Tuning a minibinder against a FeoA domain

The surface this binder covers on its target, a FeoA domain-containing protein from the Terrabacteria group, centers on the exposed edge of a beta strand. Helices flank it on one side, and more strands and a short loop lie on the other. The binder, an 88-residue miniprotein, lays one of its own strands along that edge. Every structure and binding effect here is a computer prediction, not a measurement.

Target sequence: MTLDSANKGQKIEIINIPDANIRVQAIRLGIYEGSKLICSEKLPAGPVILQNRMQEIAIGRNLARKIKVKLV

Starting binder: QVVDFNFKGLILERIERDGDILTLVFSVVEDGEEKKLIVTLDVDIGIAMIRRENSPSKRIFVEVDENGRLVATDPDGEPSTIPYDLNQ

Folding the sequences together gives this model.
Amino acid sequence: MTLDSANKGQKIEIINIPDANIRVQAIRLGIYEGSKLICSEKLPAGPVILQNRMQEIAIGRNLARKIKVKLV
Amino acid sequence: QVVDFNFKGLILERIERDGDILTLVFSVVEDGEEKKLIVTLDVDIGIAMIRRENSPSKRIFVEVDENGRLVATDPDGEPSTIPYDLNQ
């Protein structure tokens, strides 16, 4: 499934980030293939919000449509 | 750039930019204490990291919309445009 299809409360694992430049830049923001996060919010017209312990991460919907995830 | 922006009591204290990384510092007073939300946004890839100082209860999310505008939002409200020019 793609990240934009995740719903609030679901735990997901990042499977694939489609662009090598995006993959490299996303690492410093806590997003990488194999990372596990909880979808804490899904805003109707806004970003997908992921949570990793004490930190929230907002991913724009255009990118979220391209990121492959699985439920864990 | 000097930017006046208030989102539901979160006052935009400062914006700093280093290449593609934009850091937005929001401040609020809750229970008589100053609290902060620090947003680090990569404007190229559209991912933001939100860090909290002193456990603020308010929530804010920042993104670049499809028109290239810097936008603040939260779970309860409509998006609000932050008046900062990303194309300078």

At the start, the binder's G46, A48 and I50 form backbone hydrogen bonds with target G60, A58 and E56, respectively. Each mutant is made from the working design, meaning the best so far, and compared with it. Residues belong to the binder unless marked as the target's.

On a budget that covers only better binders, does I50G+E63Q+D74I qualify? I50, on the pairing strand, rests against target E56, E63 on the next strand lies against target G46 and P47, and loop residue D74 grazes target L43. It doesn't; predicted binding goes down. Q63 adds a hydrogen bond to the backbone of target A45, but G50 keeps only its backbone bond, I74 makes no lasting contact, and R52 loses its salt bridge to target E56. Weaker support around that glutamate may be the cost, though no swap is isolated.

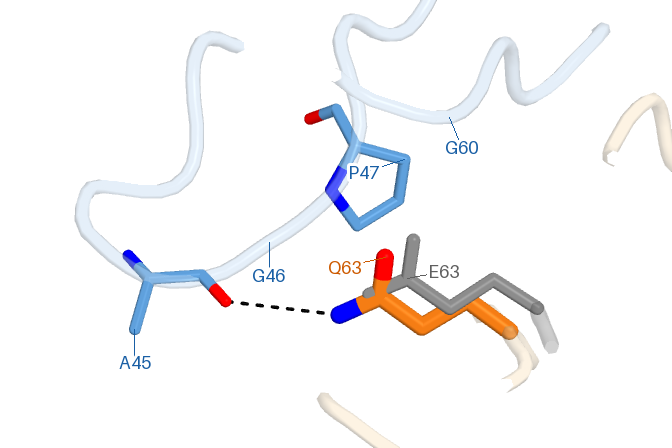
E63Q beside target A45, G46, P47 and G60, with the old side chain in gray, the new one in orange and target residues in blue. In every panel, a dashed line is a polar contact in that particular model; some don't hold up in repeat predictions, and the text doesn't count them.

How should F61R rank against the working design? F61 reaches from a binder strand onto target L43 and I49. It ranks far below in predicted binding. The mutant has no reliable bound arrangement, probably because a charged side chain is a poor partner for two greasy ones.

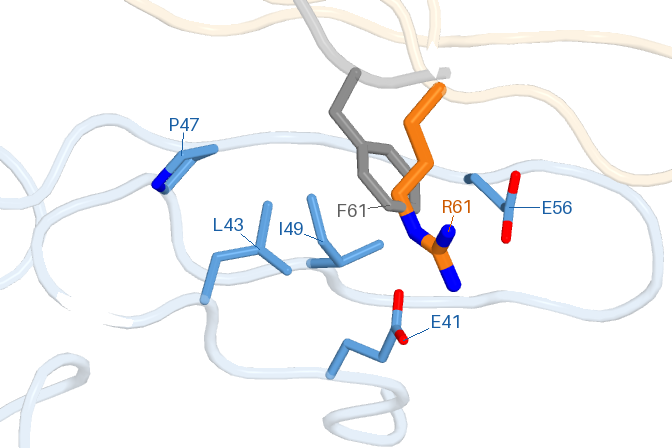
F61R with target E41, L43, P47, I49 and E56.

Does R59Y+E63K+P75V sacrifice binding strength? Loop residue R59 forms salt bridges with target E41 and E56, E63 meets target G46 and P47, and P75 leans on target E41. Yes, a great deal of predicted strength is lost. No trustworthy complex emerges, so the new contacts are unknown. Removing a positive charge from between two target acids is one plausible cause among the three changes.

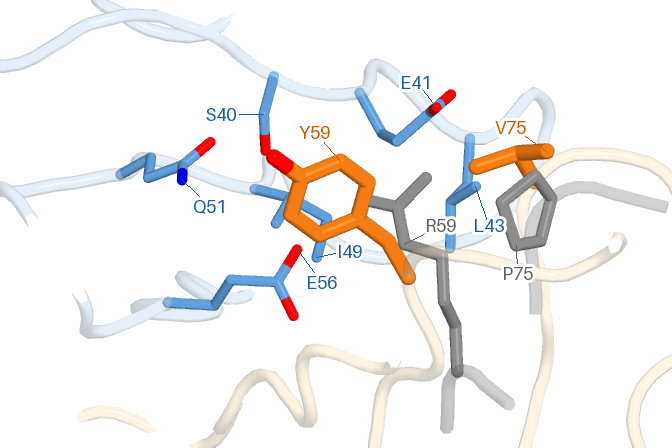
R59Y and P75V, overlaid on the earlier design's pose, near target E41, L43, I49 and E56.

Does R59Y alone, replacing the arginine that bridges target E41 and E56, earn a place in the budget? It doesn't; modelled binding falls. The tyrosine finds no stable partner, and E63 slips off target P47. This acidic patch appears to want a positive charge, which a neutral ring cannot supply. The drop is smaller than the triple mutant's, suggesting that E63K, P75V or both added harm.

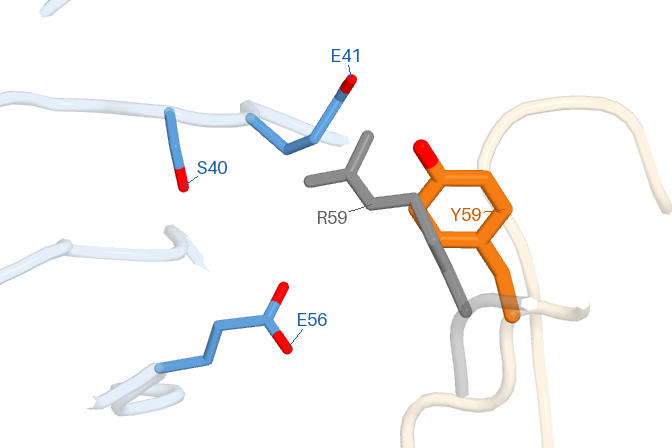
R59Y with target S40, E41 and E56.

Where does I47P+R52I+F61W rank? I47 nestles among target L29, I59 and L63, R52 pairs with target E56, and F61 covers target L43 and I49. Its predicted binding is far below the working design's. The binder can no longer be placed with confidence. Proline may distort the pairing strand, isoleucine cannot form a salt bridge, and tryptophan may be too bulky, but their effects cannot be separated.

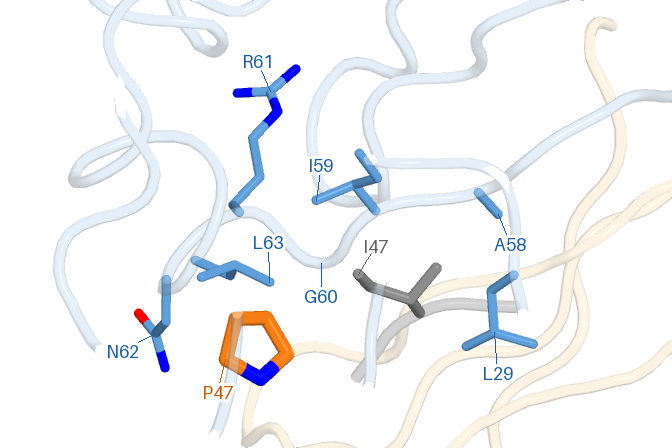
I47P, overlaid on the earlier design's pose, with target residues including L29, I59 and L63.

Does S80E cost any binding strength? S80 sits in a loop with no lasting hold on the target. No, predicted strength is about the same. The glutamate makes no steady contact either, which probably explains why the added charge matters so little. The swap is not kept.

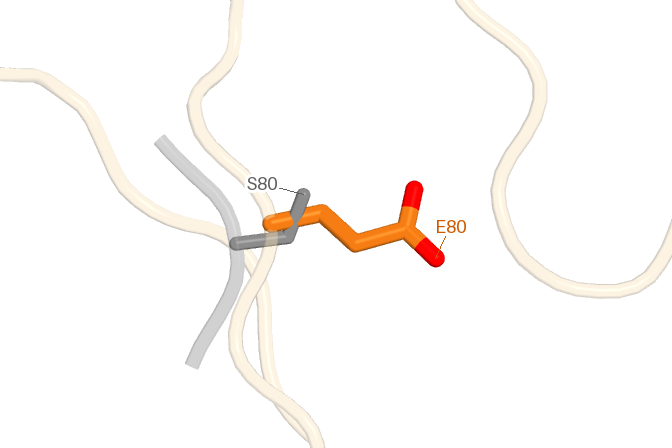
S80E, with no target residue close enough to be drawn.

If only gains are worth paying for, does F61M make the cut? It replaces the ring lying on target L43 and I49. It doesn't; computed binding goes down. Methionine reaches both of those residues, so being hydrophobic seems insufficient. A flat, rigid ring likely covers them better than a flexible chain.

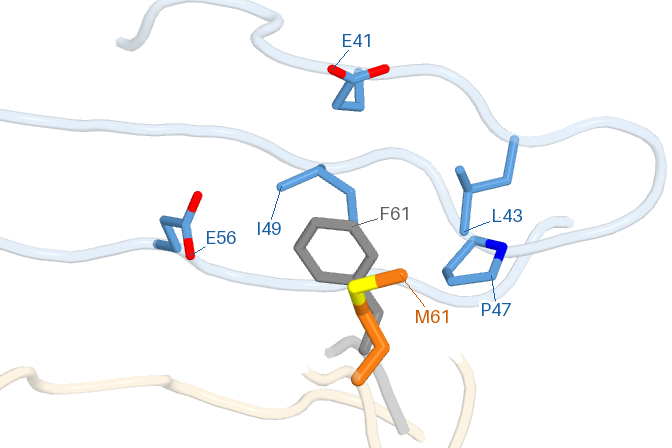
F61M with target E41, L43, P47, I49 and E56.

How does D44E+E63D+P75G compare with the working design? Loop residue D44 brushes target Q25, E63 lies on target G46 and P47, and P75 touches target E41. The two are roughly level in the prediction, so the working design stays. E44 has no steady partner, D63 retains target P47, and G75 only skims target L43. R59 also loses its salt bridge to target E56. These contacts seem dispensable here, unless the swaps offset one another.

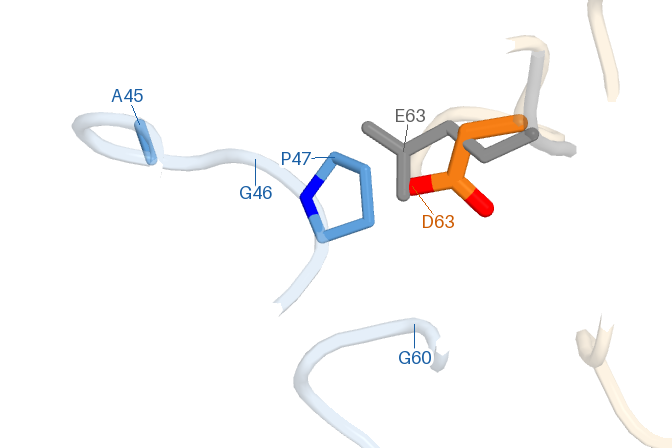
E63D with target A45, G46, P47 and G60.

Does I21W+A48S+M49Q give up binding strength? I21, on another strand, just reaches target R28, A48 pairs with the backbone of target A58, and M49 lies against target L29 and Q55. Yes, predicted strength drops. W21 now rests on target R28, while S48 and Q49 keep their predecessors' contacts, and I47 shifts from target L63 to target I57. Two more polar side chains may unsettle the pairing strand, but the contacts do not clearly explain the loss.

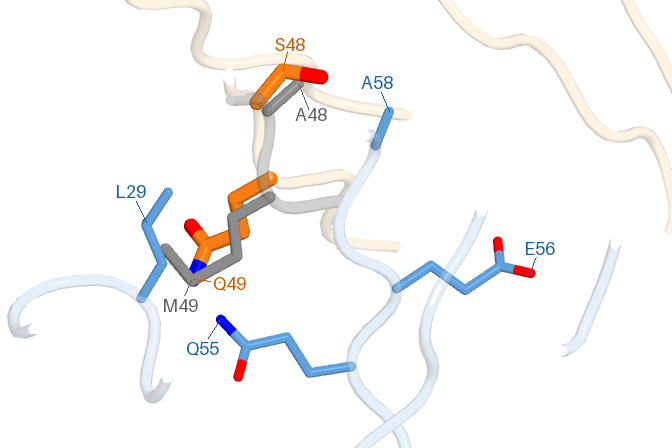
M49Q and A48S with target L29, Q55, E56 and A58.

Is D42N worth a budget reserved for improvements? D42 sits on a strand in glancing contact with Q25 and L29 of a target helix. It is; predicted binding goes up. The asparagine hydrogen-bonds to target Q25. It is nearly the same size as aspartate but uncharged and able to donate a hydrogen bond, which likely suits a spot between a glutamine and a leucine. D42N joins the working design.

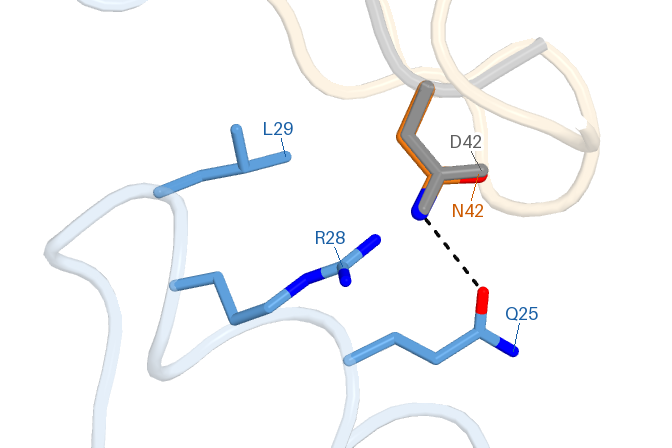
D42N with target Q25, R28 and L29.

How should I47D rank against this new working design? I47 occupies the hydrophobic patch of target L29, I59 and L63. It ranks far below in computed binding. No dependable complex is found, and the likely reason is the cost of pulling a carboxylate out of water into oily surroundings.

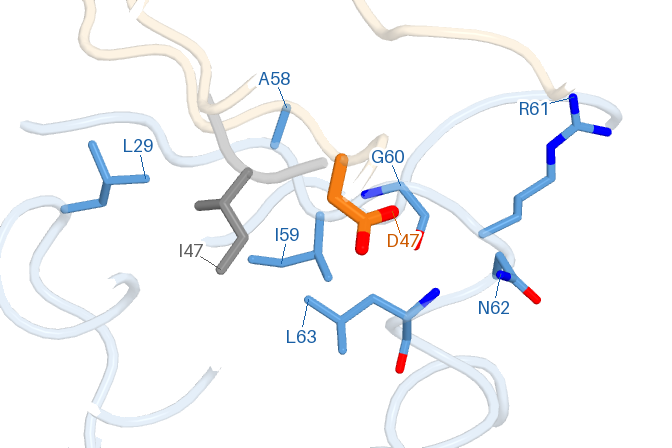
I47D, overlaid on the earlier design's pose, with target residues including L29, I59 and L63.

Does I45T+G46N+T73S sacrifice strength? Loop residue I45 touches target I22 and Q25, the binder's G46 pairs with the backbone of target G60, and strand residue T73 now only grazes target L43 and P47. No, predicted strength improves, and all three swaps are carried forward.

T45 keeps the old contacts and adds a hydrogen bond to target Q25. N46 keeps the backbone bond, settles against target G60 and hydrogen-bonds to target N62, while S73 stays at the fringe. Elsewhere, D44 bonds to target N21, and E63 reaches target G60 and the backbone of target R61, although I47 leaves target L29 and P75 leaves target L43. The richer polar network plausibly drives the gain, but no single swap can claim it.

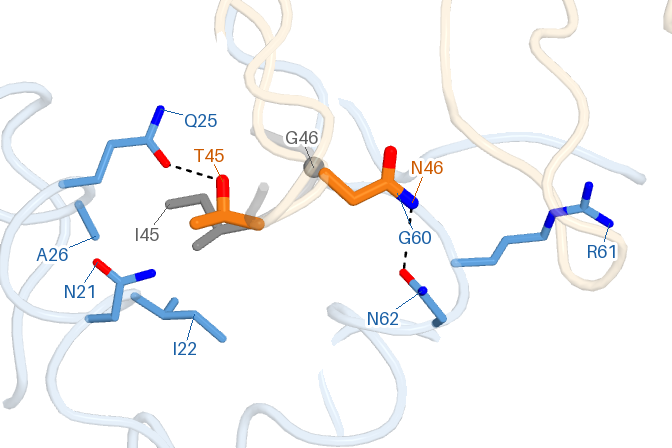
I45T and G46N with target residues including I22, Q25, G60 and N62.

Does V2T qualify for the improvements-only budget? V2 lies in a loop at the start of the chain, with no steady target contact. It doesn't; predicted binding is flat. Threonine finds no partner either, so the interface probably does not notice, and the working design keeps its valine.

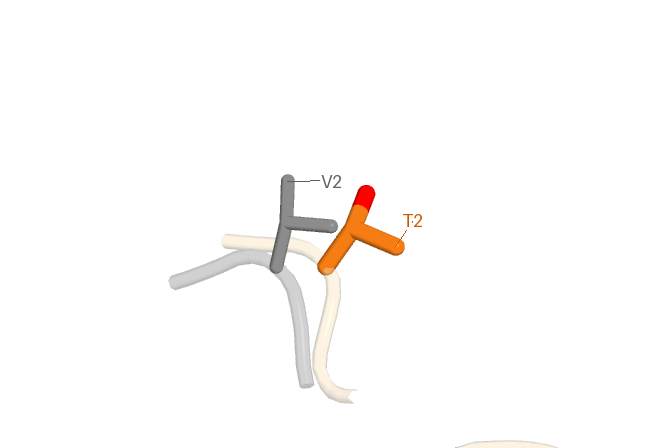
V2T, with no target residue near enough to show.

Where does F61I stand against the working design? By now F61 touches target E56 as well as target L43 and I49. It stands far below in modelled binding. Isoleucine contacts target L43, P47, I49 and A58, but M49 loses target L29 and E63 loses target G46. A short, branched side chain may seat the binder differently from a broad ring. Touching more residues need not mean fitting better.

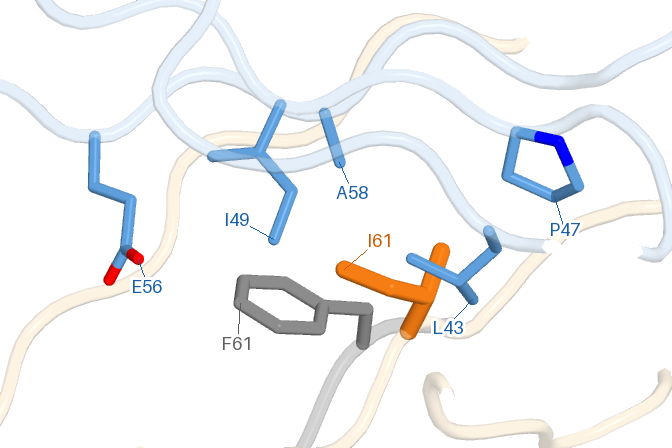
F61I with target L43, P47, I49, E56 and A58.

Does M49P cost binding strength? M49 sits in the middle of the pairing strand, against target L29 and Q55. No, predicted strength improves, and the swap is kept. Proline retains target L29 and lets go of target Q55, so the contacts do not explain the gain. Proline lacks a backbone NH and often disrupts strands, but here its neighbors A48 and I50 make the backbone bonds to the target. Its ring may help hold the strand in a shape ready to bind.

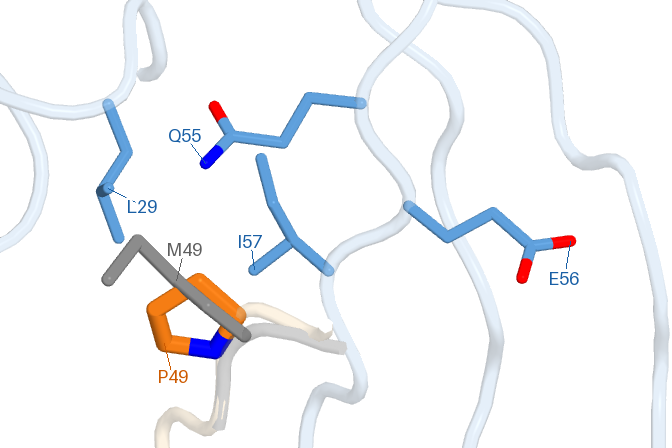
M49P with target L29, Q55, E56 and I57.

Does N46R+E63D+P75D merit a share of the budget? The side chain of N46 bonds to target N62, and P75 rests on target E41. E63 lies along target G46, P47 and G60 and now holds target R61 through both a hydrogen bond to its backbone and a salt bridge. The mutant doesn't qualify; predicted binding falls sharply.

R46 keeps target G60 but loses target N62, the shorter D63 retains only target P47, and D75 puts a negative charge beside target E41. D44's bond to target N21 and a salt bridge from E66 to target R65 also vanish. Lost polar contacts and charge repulsion probably both contribute. E63D was tolerated in an earlier combination, but that was before E63 had engaged target R61.

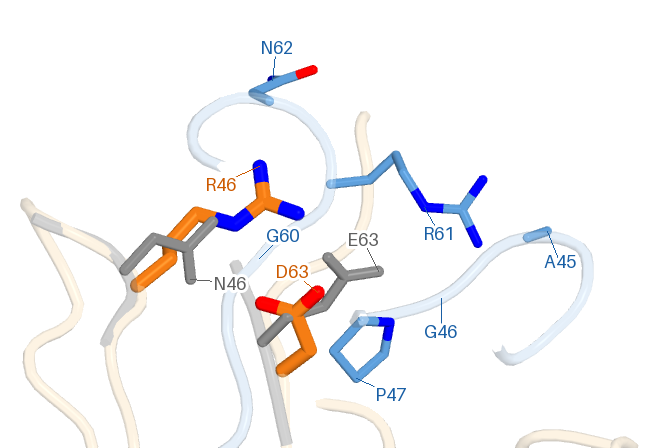
N46R and E63D with target A45, G46, P47, G60, R61 and N62.

The best design overall carries D42N+I45T+G46N+M49P+T73S. It is predicted to bind far better than the starting design, and its interface is modelled with confidence.

Final binder: QVVDFNFKGLILERIERDGDILTLVFSVVEDGEEKKLIVTLNVDTNIAPIRRENSPSKRIFVEVDENGRLVASDPDGEPSTIPYDLNQ

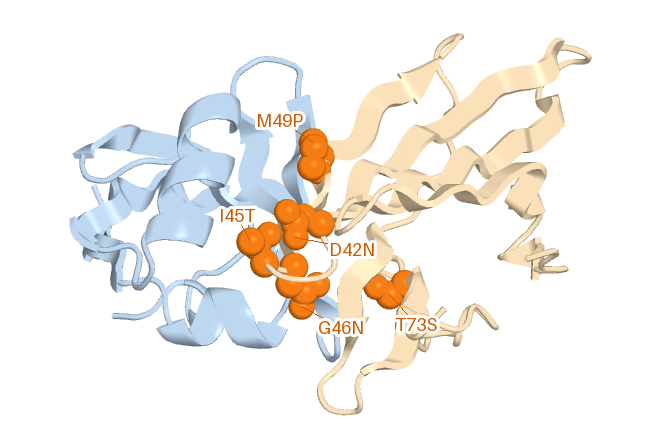
The whole final complex, with the target in pale blue, the binder in pale orange and side chains that differ from the start as orange spheres.

The predictions favor a binder that pairs with the target's edge strand through the backbone of positions 46, 48 and 50, supported by hydrophobic side chains. They favor isoleucine at 47 against target I59 and L63, proline at 49 against target L29, and phenylalanine at 61 over target L43 and I49.

Around that core, they favor compact, neutral hydrogen-bonding side chains facing the target's helices: N42 and T45 for target Q25, and N46 for target N62, though T45 and N46 were introduced only together with S73. Charges are best kept complementary, with R52 and R59 at the acidic patch of target E41 and E56, and E63 and E66 opposite target R61 and R65.

The predictions argue against aspartate at 47, against trading the ring at 61 for a charged, flexible or branched side chain, and against giving up the positive charge at 59. Less certainly, since these came in combinations, they disfavor glycine at 50 and an acid at 75. Swaps away from the interface, at 2 and 80, bring no expected benefit.